The binder covers a largely helical surface of a gammaproteobacterial tryptophan 2,3-dioxygenase, where aromatic and aliphatic side chains lie among glycine-rich loops, lysines and arginines. The binder itself is an 84-residue minibinder with four helices. All structures and effects described here are a structural model's predictions, plausible but untested by experiment.

Target sequence: MNKNYSKSLLSGDGNNDYEKYIKSKILLSLQKNSEQWLDRDELLFQITHQSTELWLKLHNEELKEALNQLKDMKLSKVIALVTRALECIRLIIGQLEILTFMTPWDFLKIRPAFGNGSGMESPGWKNLGIQGRFLAEQFEQYIKENEIDLIQIYIHQAHSELYNLCEILVQWDDMISTWRVRHYKIAVRTLGHGSIGTKGDNLDKLSEKLNIKYFPRLWELRARLTEISTN

Starting binder: EDWMDDLTEEEQEQYNEAMEQLYEAMEEFKEAVEEIGPDGTQEEYADAFDEFLKNVLDILDKYESLNVGDVTDMIFDALAYAYR

Predicted complex (target, then binder):
């Protein structure tokens, strides 16, 4: 039996429903043409950043919905949503590695192409910071309003739903720090040398910024559990 | 810009303040590099970069609750400018 799905059901630009839904013609037109490149590695650089913004868009929608589900006390849904969000971050970390396959000289050749552009201007990373803070604030409110003793959860209720929520938040937090450290090391590998940032307290302050936590109570909990175990 | 709408008006103002200070820190660094010039020593460039890093870290501390940026992006941009 020959099944024919050639009939288009969607409206919009494109020759078939794949092109109309995915918008592949527009999507694949967002990069400079080869005639416009300062160097061919502009394509690698643009695609790495464009795909990162798409994964951040999904990540941020997952965290925004996780916030709503936490307000409704739907912990299993919060866990599922945060798990999907951290997988987006894992994908972003993985594609950072493609940047190490550009030579430092090839990177410097493309640097003029993005002018004064900065990763600080990324809408995806800006939104992540806001959504992460909102979720952390709601988590603290949830703990306070329900009079939850996290030490007792970890000692007596390991693998409970609340324990699992706490652990996935820690894993998300750890993934963000992993991205920061890898991003820093790629920057130094590509452009810098080890003597920069060693004067005064700069190295210690930089280390603090690389290790900022959205859920600091959950990290401090580890030290408290260690104290309890040694007494 | 949809994420900006999730902030209060006061938070939006503080975010814009923080970004302006970070842009000013980068411009001050660029001016320092230009003043040093192509005949500058490695120590002169390292001093300019360490002053820049100190300024960025102080700004990020001041606005920590807003998570206005990542220091690794600022380091990347400054290195790319100074070392071509």
């Amino acid at each position: 039996m020959n099944k024919n799905y050639s009939k288009s059901l969607l409206s919009g630009d494109g020759n078939n429903d794949y092109e109309k839904y995915i918008k592949s013609k527009i999507l694949l037109s967002l990069q400079k043409n080869s005639e416009q490149w300062l160097d061919r590695d502009e394509l690698l650089f643009q695609i790495t950043h464009q795909s990162t913004e798409l994964w951040l868009k999904l990540h941020n929608e997952e965290l925004k919905e996780a916030l709503n589900q936490l307000k409704d006390m739907k912990l299993s849904k919060v866990i599922a949503l945060v798990t999907r969000a951290l997988e987006c971050i894992r994908l972003i970390i993985g594609q950072l590695e493609i940047l190490t396959f550009m030579t430092p000289w090839d990177f410097l050749k493309i640097r003029p192409a993005f002018g004064n552009g900065s990763g600080m201007e990324s809408p995806g990373w800006k939104n992540l910071g806001i959504q992460g803070r909102f979720l952390a604030e709601q988590f603290e409110q949830y703990i306070k309003e329900n009079e939850i003793d996290l030490i007792q959860i970890y000692i007596h209720q390991a693998h409970s739903e609340l324990y699992n929520l706490c652990e996935i938040l820690v894993q998300w937090d750890d993934m963000i720090s992993t991205w920061r450290v890898r991003h820093y090391k790629i920057a130094v590998r590509t452009l810098g040398h080890g003597s920069i940032g060693t004067k005064g307290d700069n190295l210690d302050k930089l280390s603090e910024k690389l290790n900022i936590k959205y859920f600091p109570r959950l990290w401090e909990l580890r030290a408290r559990l260690t104290e309890i175990s040694t007494n | 810009e949809d994420w900006m709408d999730d902030l209060t008006e006061e938070e939006q103002e503080q975010y814009n303040e923080a970004m302006e200070q970070l842009y000013e820190a980068m411009e001050e660094f660029k001016e320092a590099v230009e003043e040093i010039g192509p005949d500058g020593t490695q120590e002169e460039y390292a001093d300019a970069f360490d002053e820049f890093l100190k300024n960025v870290l102080d700004i990020l501390d001041k606005y920590e609750s807003l998570n206005v940026g990542d220091v690794t992006d600022m380091i990347f941009d400054a290195l790319a400018y100074a070392y071509r």

Each variant is made from the running best, initially the starting binder, and compared with it. Edits are always to the binder. Residues numbered above 84 are the target's, and the rest are the binder's unless stated otherwise.

## Variant 1

Q: Is it correct to say that the T72S, D77E, Y83F variant is predicted to outperform the running best?

A: No, it underperforms. Originally, T72 and D77 in helix 4 hydrogen-bond to the target's H183 and S118, and Y83 in the tail rests against H193. The variant cannot be placed reliably on the target, so no new contacts can explain the loss.

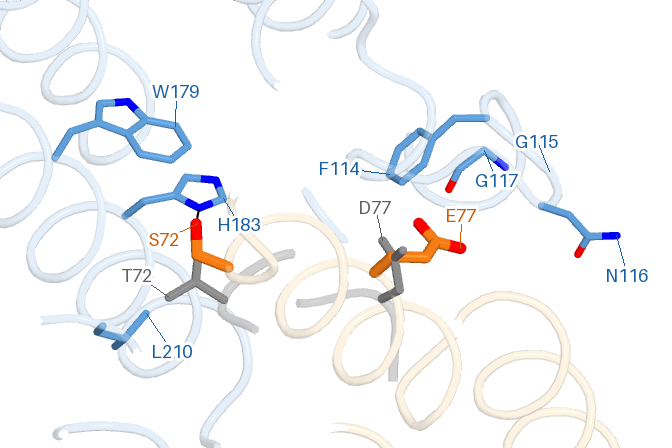
T72S and D77E near target residues N116, W179 and H183, with old side chains gray, new ones orange and the target's residues blue. Dashes in these pictures mark polar contacts in a single prediction; the text counts only contacts that most of the models share.

## Variant 2

Q: Briefly: T72S plus D73L, and predicted binding?

A: Improves it greatly, and both edits are carried forward. In helix 4, S72 keeps threonine's hydrogen bond to H183 and adds others to the backbone of R180 and Y184. D73 lay against G119 and M120, whereas L73 meets G119, W125 and W179. The smaller serine may fit more closely, and leucine probably suits the tryptophans better than a charge does, though neither edit is isolated.

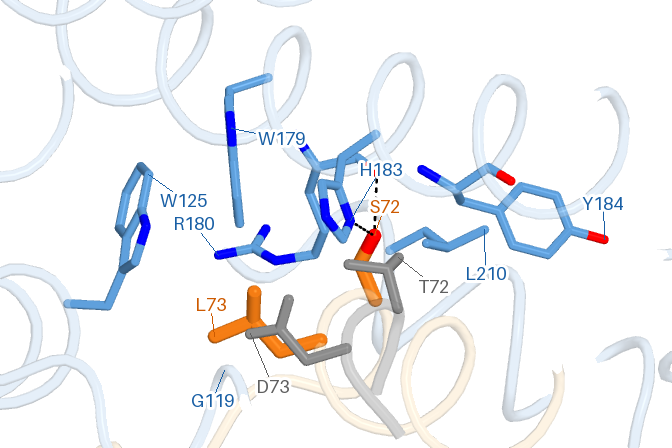
T72S and D73L among target residues W125, W179, R180, H183 and Y184.

## Variant 3

Q: Does the E1Q, L22I, L53F variant weaken or strengthen the modelled association?

A: Weakens it. In helix 2, I22 only grazes M120, which leucine sat against. In helix 3, F53 trades leucine's contact with L206 for I196, while position 1 has no lasting contact either way. Side-chain shape may matter even when hydrophobic character is kept.

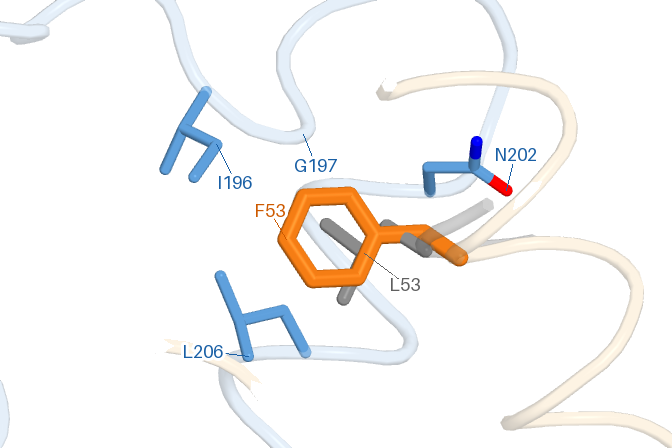
L53F with target residues I196, N202 and L206.

## Variant 4

Q: Say we put L60N, D70G and F76Y into the binder. Gain, loss, or no real change in predicted binding?

A: A large loss. Glycine at loop position 70 gives up the salt bridge to R180 and contact with W179. In helix 4, Y76 keeps F107, H183 and A187 but loses L191, perhaps because its hydroxyl is awkward in a mostly nonpolar pocket. Position 60 in helix 3 still meets K209.

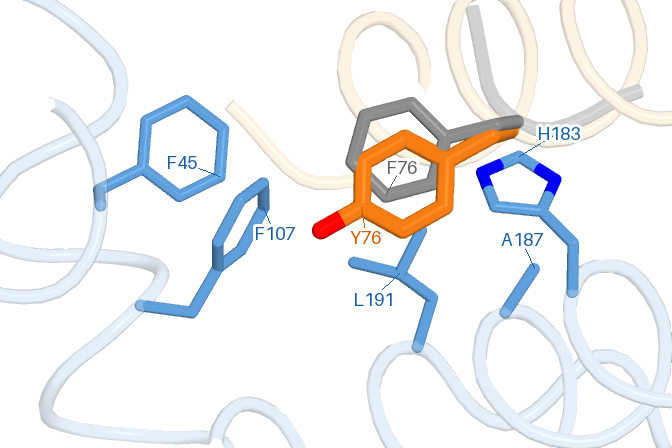
F76Y among target residues F45, F107, H183, A187 and L191.

## Variant 5

Q: Would you tell me whether A80M is a predicted gain or loss for binding?

A: Seemingly a gain, and it joins the running best. Alanine here in helix 4 offered only a backbone hydrogen bond to R111. Methionine keeps that bond and nestles against F107, R111, F114 and L191. As the sole edit it earns the credit, probably because its long, flexible side chain fills hydrophobic space that alanine left open.

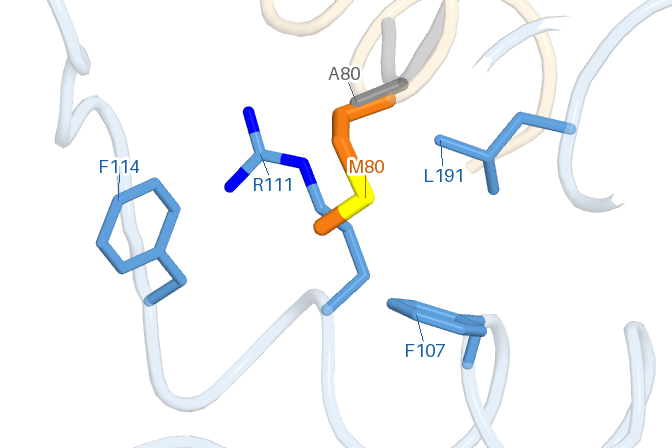
A80M with target residues F107, R111, F114 and L191.

## Variant 6

Q: Is it correct to expect the K54S, I75Y, F76I variant to bind better than the running best?

A: No, it falls far short. In helix 4, I76 retains H183 and A187 but loses the target's F45, F107 and L191, suggesting that isoleucine cannot span the pocket. Y75 keeps Y184 and adds I196, while position 54 in helix 3 only brushes N202 before and after.

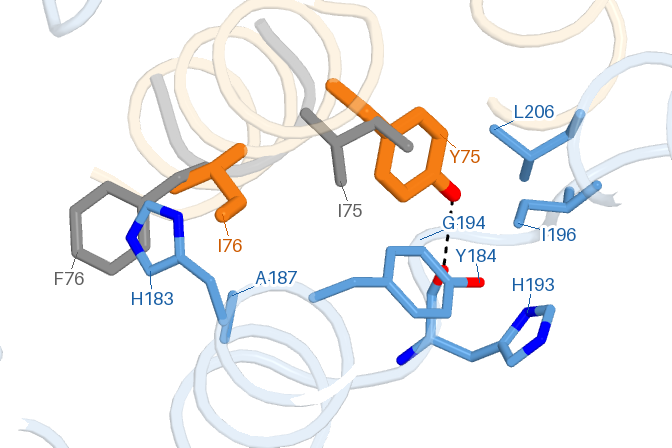
F76I and I75Y near target residues H183, Y184, A187 and I196.

## Variant 7

Q: In brief, what do Y23F, Q42R and S72E do to computed binding?

A: Impair it badly. E72 lies against R180 and L210 without serine's hydrogen bonds to R180, H183 and Y184, so a long, charged side chain seems ill suited here. In helix 2, F23 moves from E121 to M120. In helix 3, R42 swaps a faint contact with H193 for one with I196.

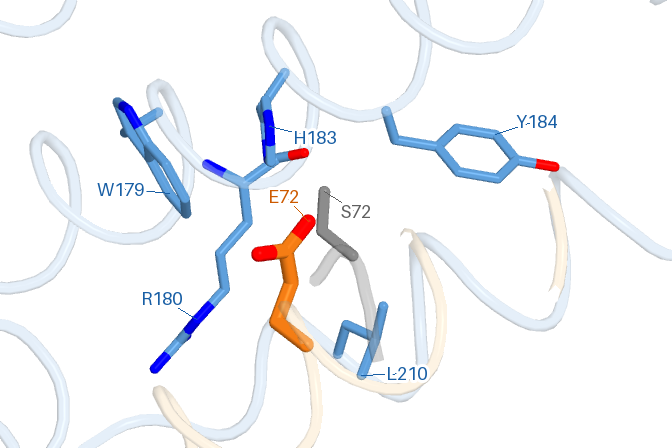
S72E with target residues R180, H183, Y184 and L210.

## Variant 8

Q: Are D70N and M80A together expected to weaken or strengthen the association?

A: Weaken it. Neutral N70 loses the salt bridge to R180. A80 keeps F107 and its backbone bond to R111 but no longer reaches F114 or L191. Undoing the helpful methionine probably explains some of the loss, and the missing charge may add to it.

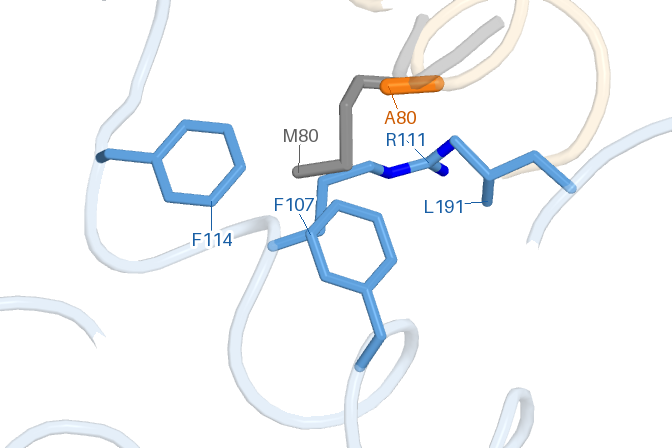
M80A beside target residues F107, R111, F114 and L191.

## Variant 9

Q: Suppose the binder carries D77M and Y83F. Is the prediction a gain, a loss, or no real change?

A: A loss. M77 still touches S118 but lacks aspartate's hydrogen bonds to it and to the G119 backbone, so this target loop may prefer a polar partner. F83 leaves I196 for glancing contacts with L108, R111, L191 and H193.

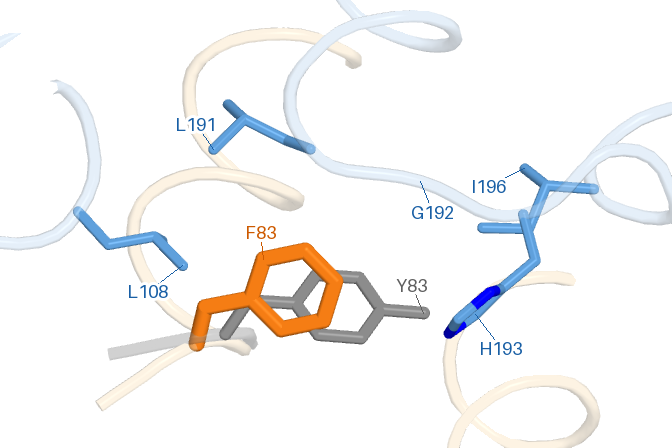
Y83F near target residues L108, L191, H193 and I196.

## Variant 10

Q: Would you call the G69L, M80A, Y83F variant a gain or a loss for modelled binding?

A: Seemingly a large loss. L69 gives the loop before helix 4 a new contact with M120. However, A80 gives up F107, F114 and L191, and F83 again leaves I196. The packing lost near the binder's C-terminus plausibly outweighs the addition.

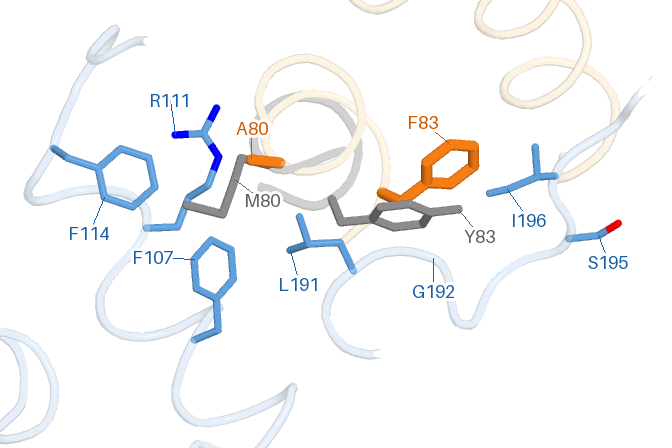
M80A and Y83F with target residues F107, F114, L191 and I196.

## Variant 11

Q: Is it correct that the L66D, G69V, V71Q variant beats the running best in predicted binding?

A: No, it does far worse. V71, at the start of helix 4, sat against L206, K209 and L210, and L66 in helix 3 skimmed I130 and R133. None of the three new residues holds a stable contact, and the binder shifts on the target. Putting polar side chains at two hydrophobic positions is a likely cause.

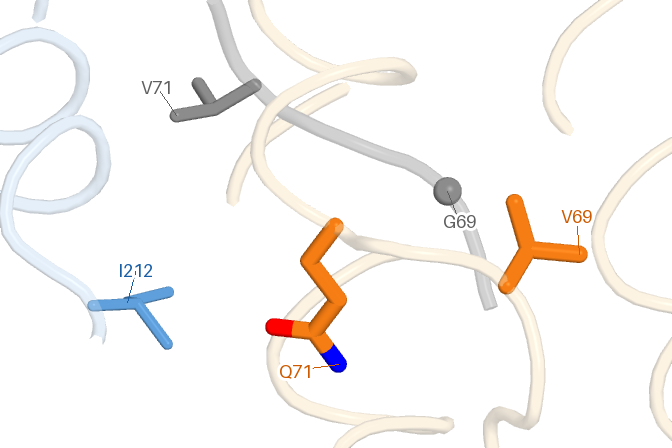
V71Q and G69V with target residue I212, the old binder overlaid on the new pose.

## Variant 12

Q: Briefly: Y15V with F49K, and expected binding?

A: Impairs it greatly. In helix 2, the shorter V15 loses tyrosine's contact with I130. In helix 3, F49 lay on I196 and G197, whereas lysine only skims the loop from H193 to I196. Both rings appear to provide packing that these replacements cannot.

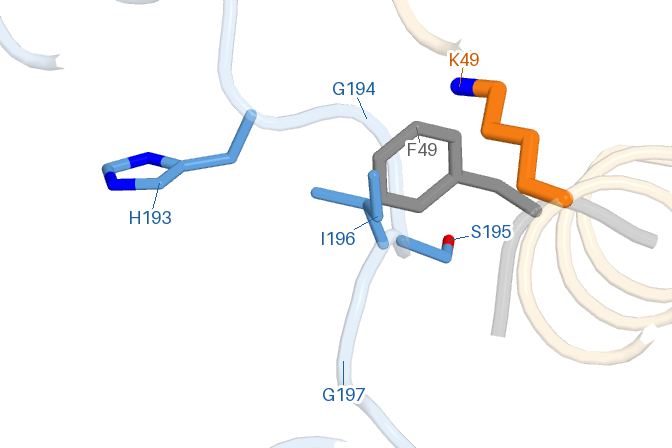
F49K beside the target residues from H193 to G197.

## Variant 13

Q: Does D6Y weaken or strengthen the computed association?

A: Weakens it. Position 6 in helix 1 touches F134 as either residue, so the ring gains no new partner. Far away, Y83 moves from I196 to R111. These contacts do not clearly explain the result.

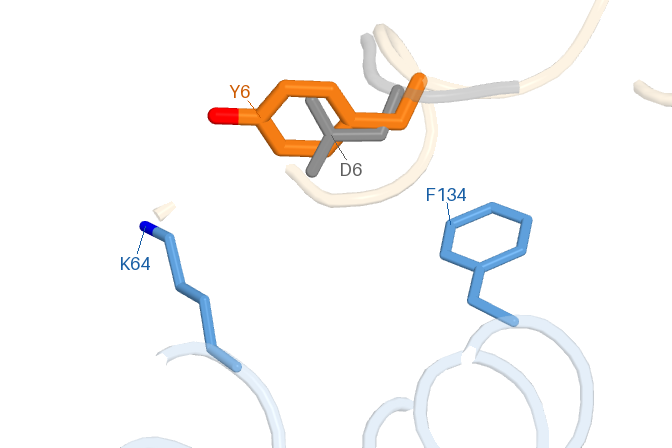
D6Y with target residues K64 and F134.

## Variant 14

Q: Say we introduce E11Q, F49L and L60A. Gain, loss, or no real change in modelled binding?

A: A large loss. Q11 in helix 2 escapes the like charge of E137 but forfeits the salt bridge to R133. L49 keeps I196 without G197, and A60 still meets K209. A lost charge pair and two smaller side chains may each contribute.

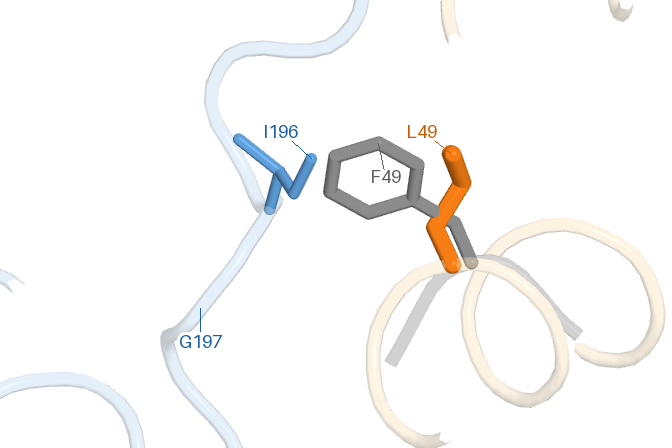
F49L beside target residues I196 and G197.

## Variant 15

Q: In your view, do E11W, F49W and L60Y add up to a predicted gain or loss?

A: Seemingly a heavy loss. W11 rests on I130 and R133 but cannot form the salt bridge. W49 exchanges packing against I196 and G197 for a hydrogen bond to T198, and Y60 stays on K209. Larger rings apparently do not make up for the interactions they displace.

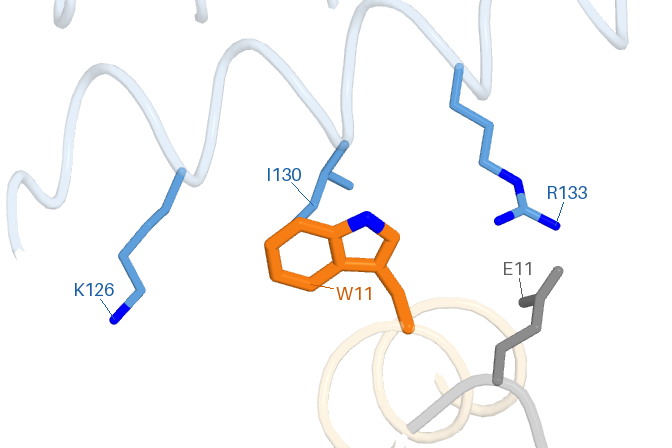
E11W with target residues K126, I130 and R133.

## Variant 16

Q: Is it correct to say that the A46D, N67G, A78G variant is computed to outperform the running best?

A: Yes, it does, and all three edits are carried forward. In helix 3, A46 hardly reached S195, whereas D46 hydrogen-bonds to H193. Loop residue G67 gives up asparagine's contact with Y214, and position 78 in helix 4 has no steady partner either way. Elsewhere, the binder's E64 gains a salt bridge to K209. The new polar bonds, or a more flexible loop, could explain the gain.

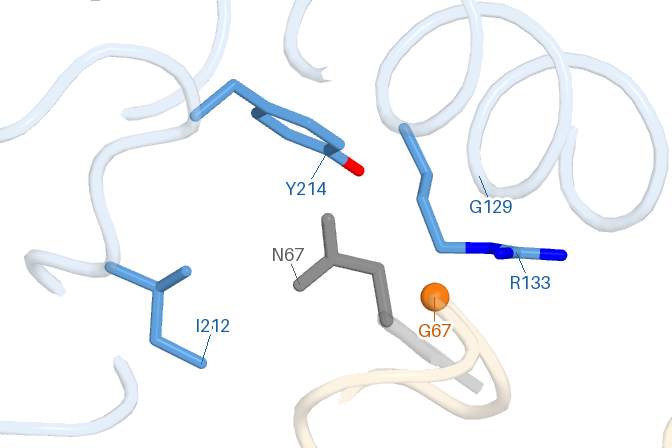
N67G near target residues G129, R133 and Y214.

## Variant 17

Q: In short: K54R and predicted binding?

A: No real effect, so the running best keeps K54. Lysine and arginine both just brush N202 from helix 3, which suggests that this position contributes little to the interface.

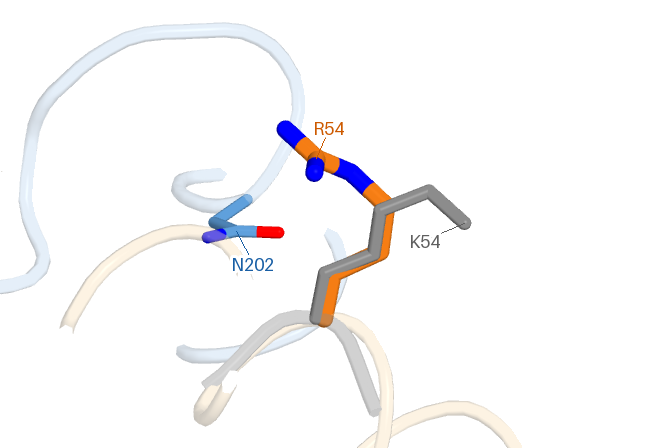
K54R beside target residue N202.

## Variant 18

Q: Does the D47L, L73N, F76W variant weaken or strengthen the predicted association?

A: Weakens it. L47 in helix 3 loses the salt bridge to K199, and polar N73 keeps G119 but neither tryptophan. W76 adds I186 while losing the target's F45 and L191. Any of these losses could contribute.

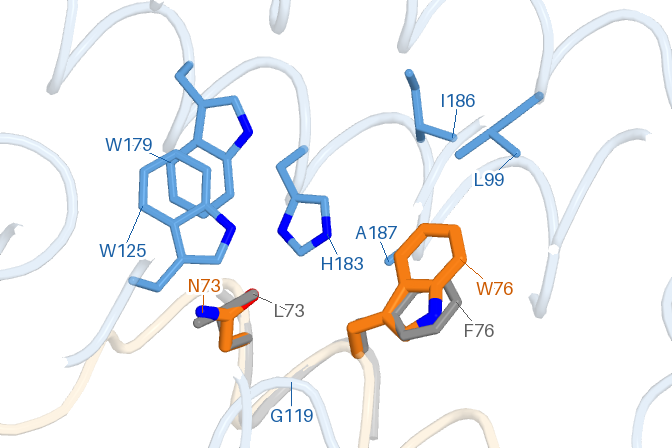
F76W and L73N among target residues W125, W179, H183 and I186.

## What the predictions favor

The best design overall is variant 16, which carries A46D, N67G, T72S, D73L, A78G and A80M. It is predicted to bind far better than the starting binder, with a confidently modelled interface.

Final binder: EDWMDDLTEEEQEQYNEAMEQLYEAMEEFKEAVEEIGPDGTQEEYDDAFDEFLKNVLDILDKYESLGVGDVSLMIFDGLMYAYR

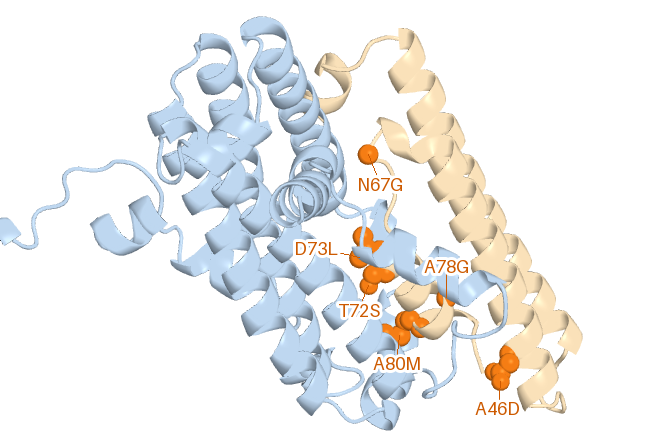
The whole final complex, with the target pale blue, the binder pale orange and side chains that differ from the start as orange spheres.

The predictions favor an interface centered on helix 4, with hydrophobic side chains matched to each site: V71 against L206 and L210, L73 against W125 and W179, F76 among F107, A187 and L191, and M80 reaching F114. Between them, small polar residues supply hydrogen bonds, S72 to H183 and the nearby backbone and D77 to S118. Only M80 has its benefit shown by a single edit, so the other preferences are inferred from combinations.

Around this core, they favor aromatic packing from Y15 on I130 and from F49 and Y83 on I196. Acidic residues meet the target's basic ones: E11 with R133, D47 with K199 and D70 with R180, while D46 bonds to H193.

The predictions argue against removing those charges, putting polar side chains at 71 or 73, placing a long charged one at 72, or shrinking M80. They also caution against swapping one aromatic ring for another at 49, 76 or 83, since every variant that includes such a swap fares worse.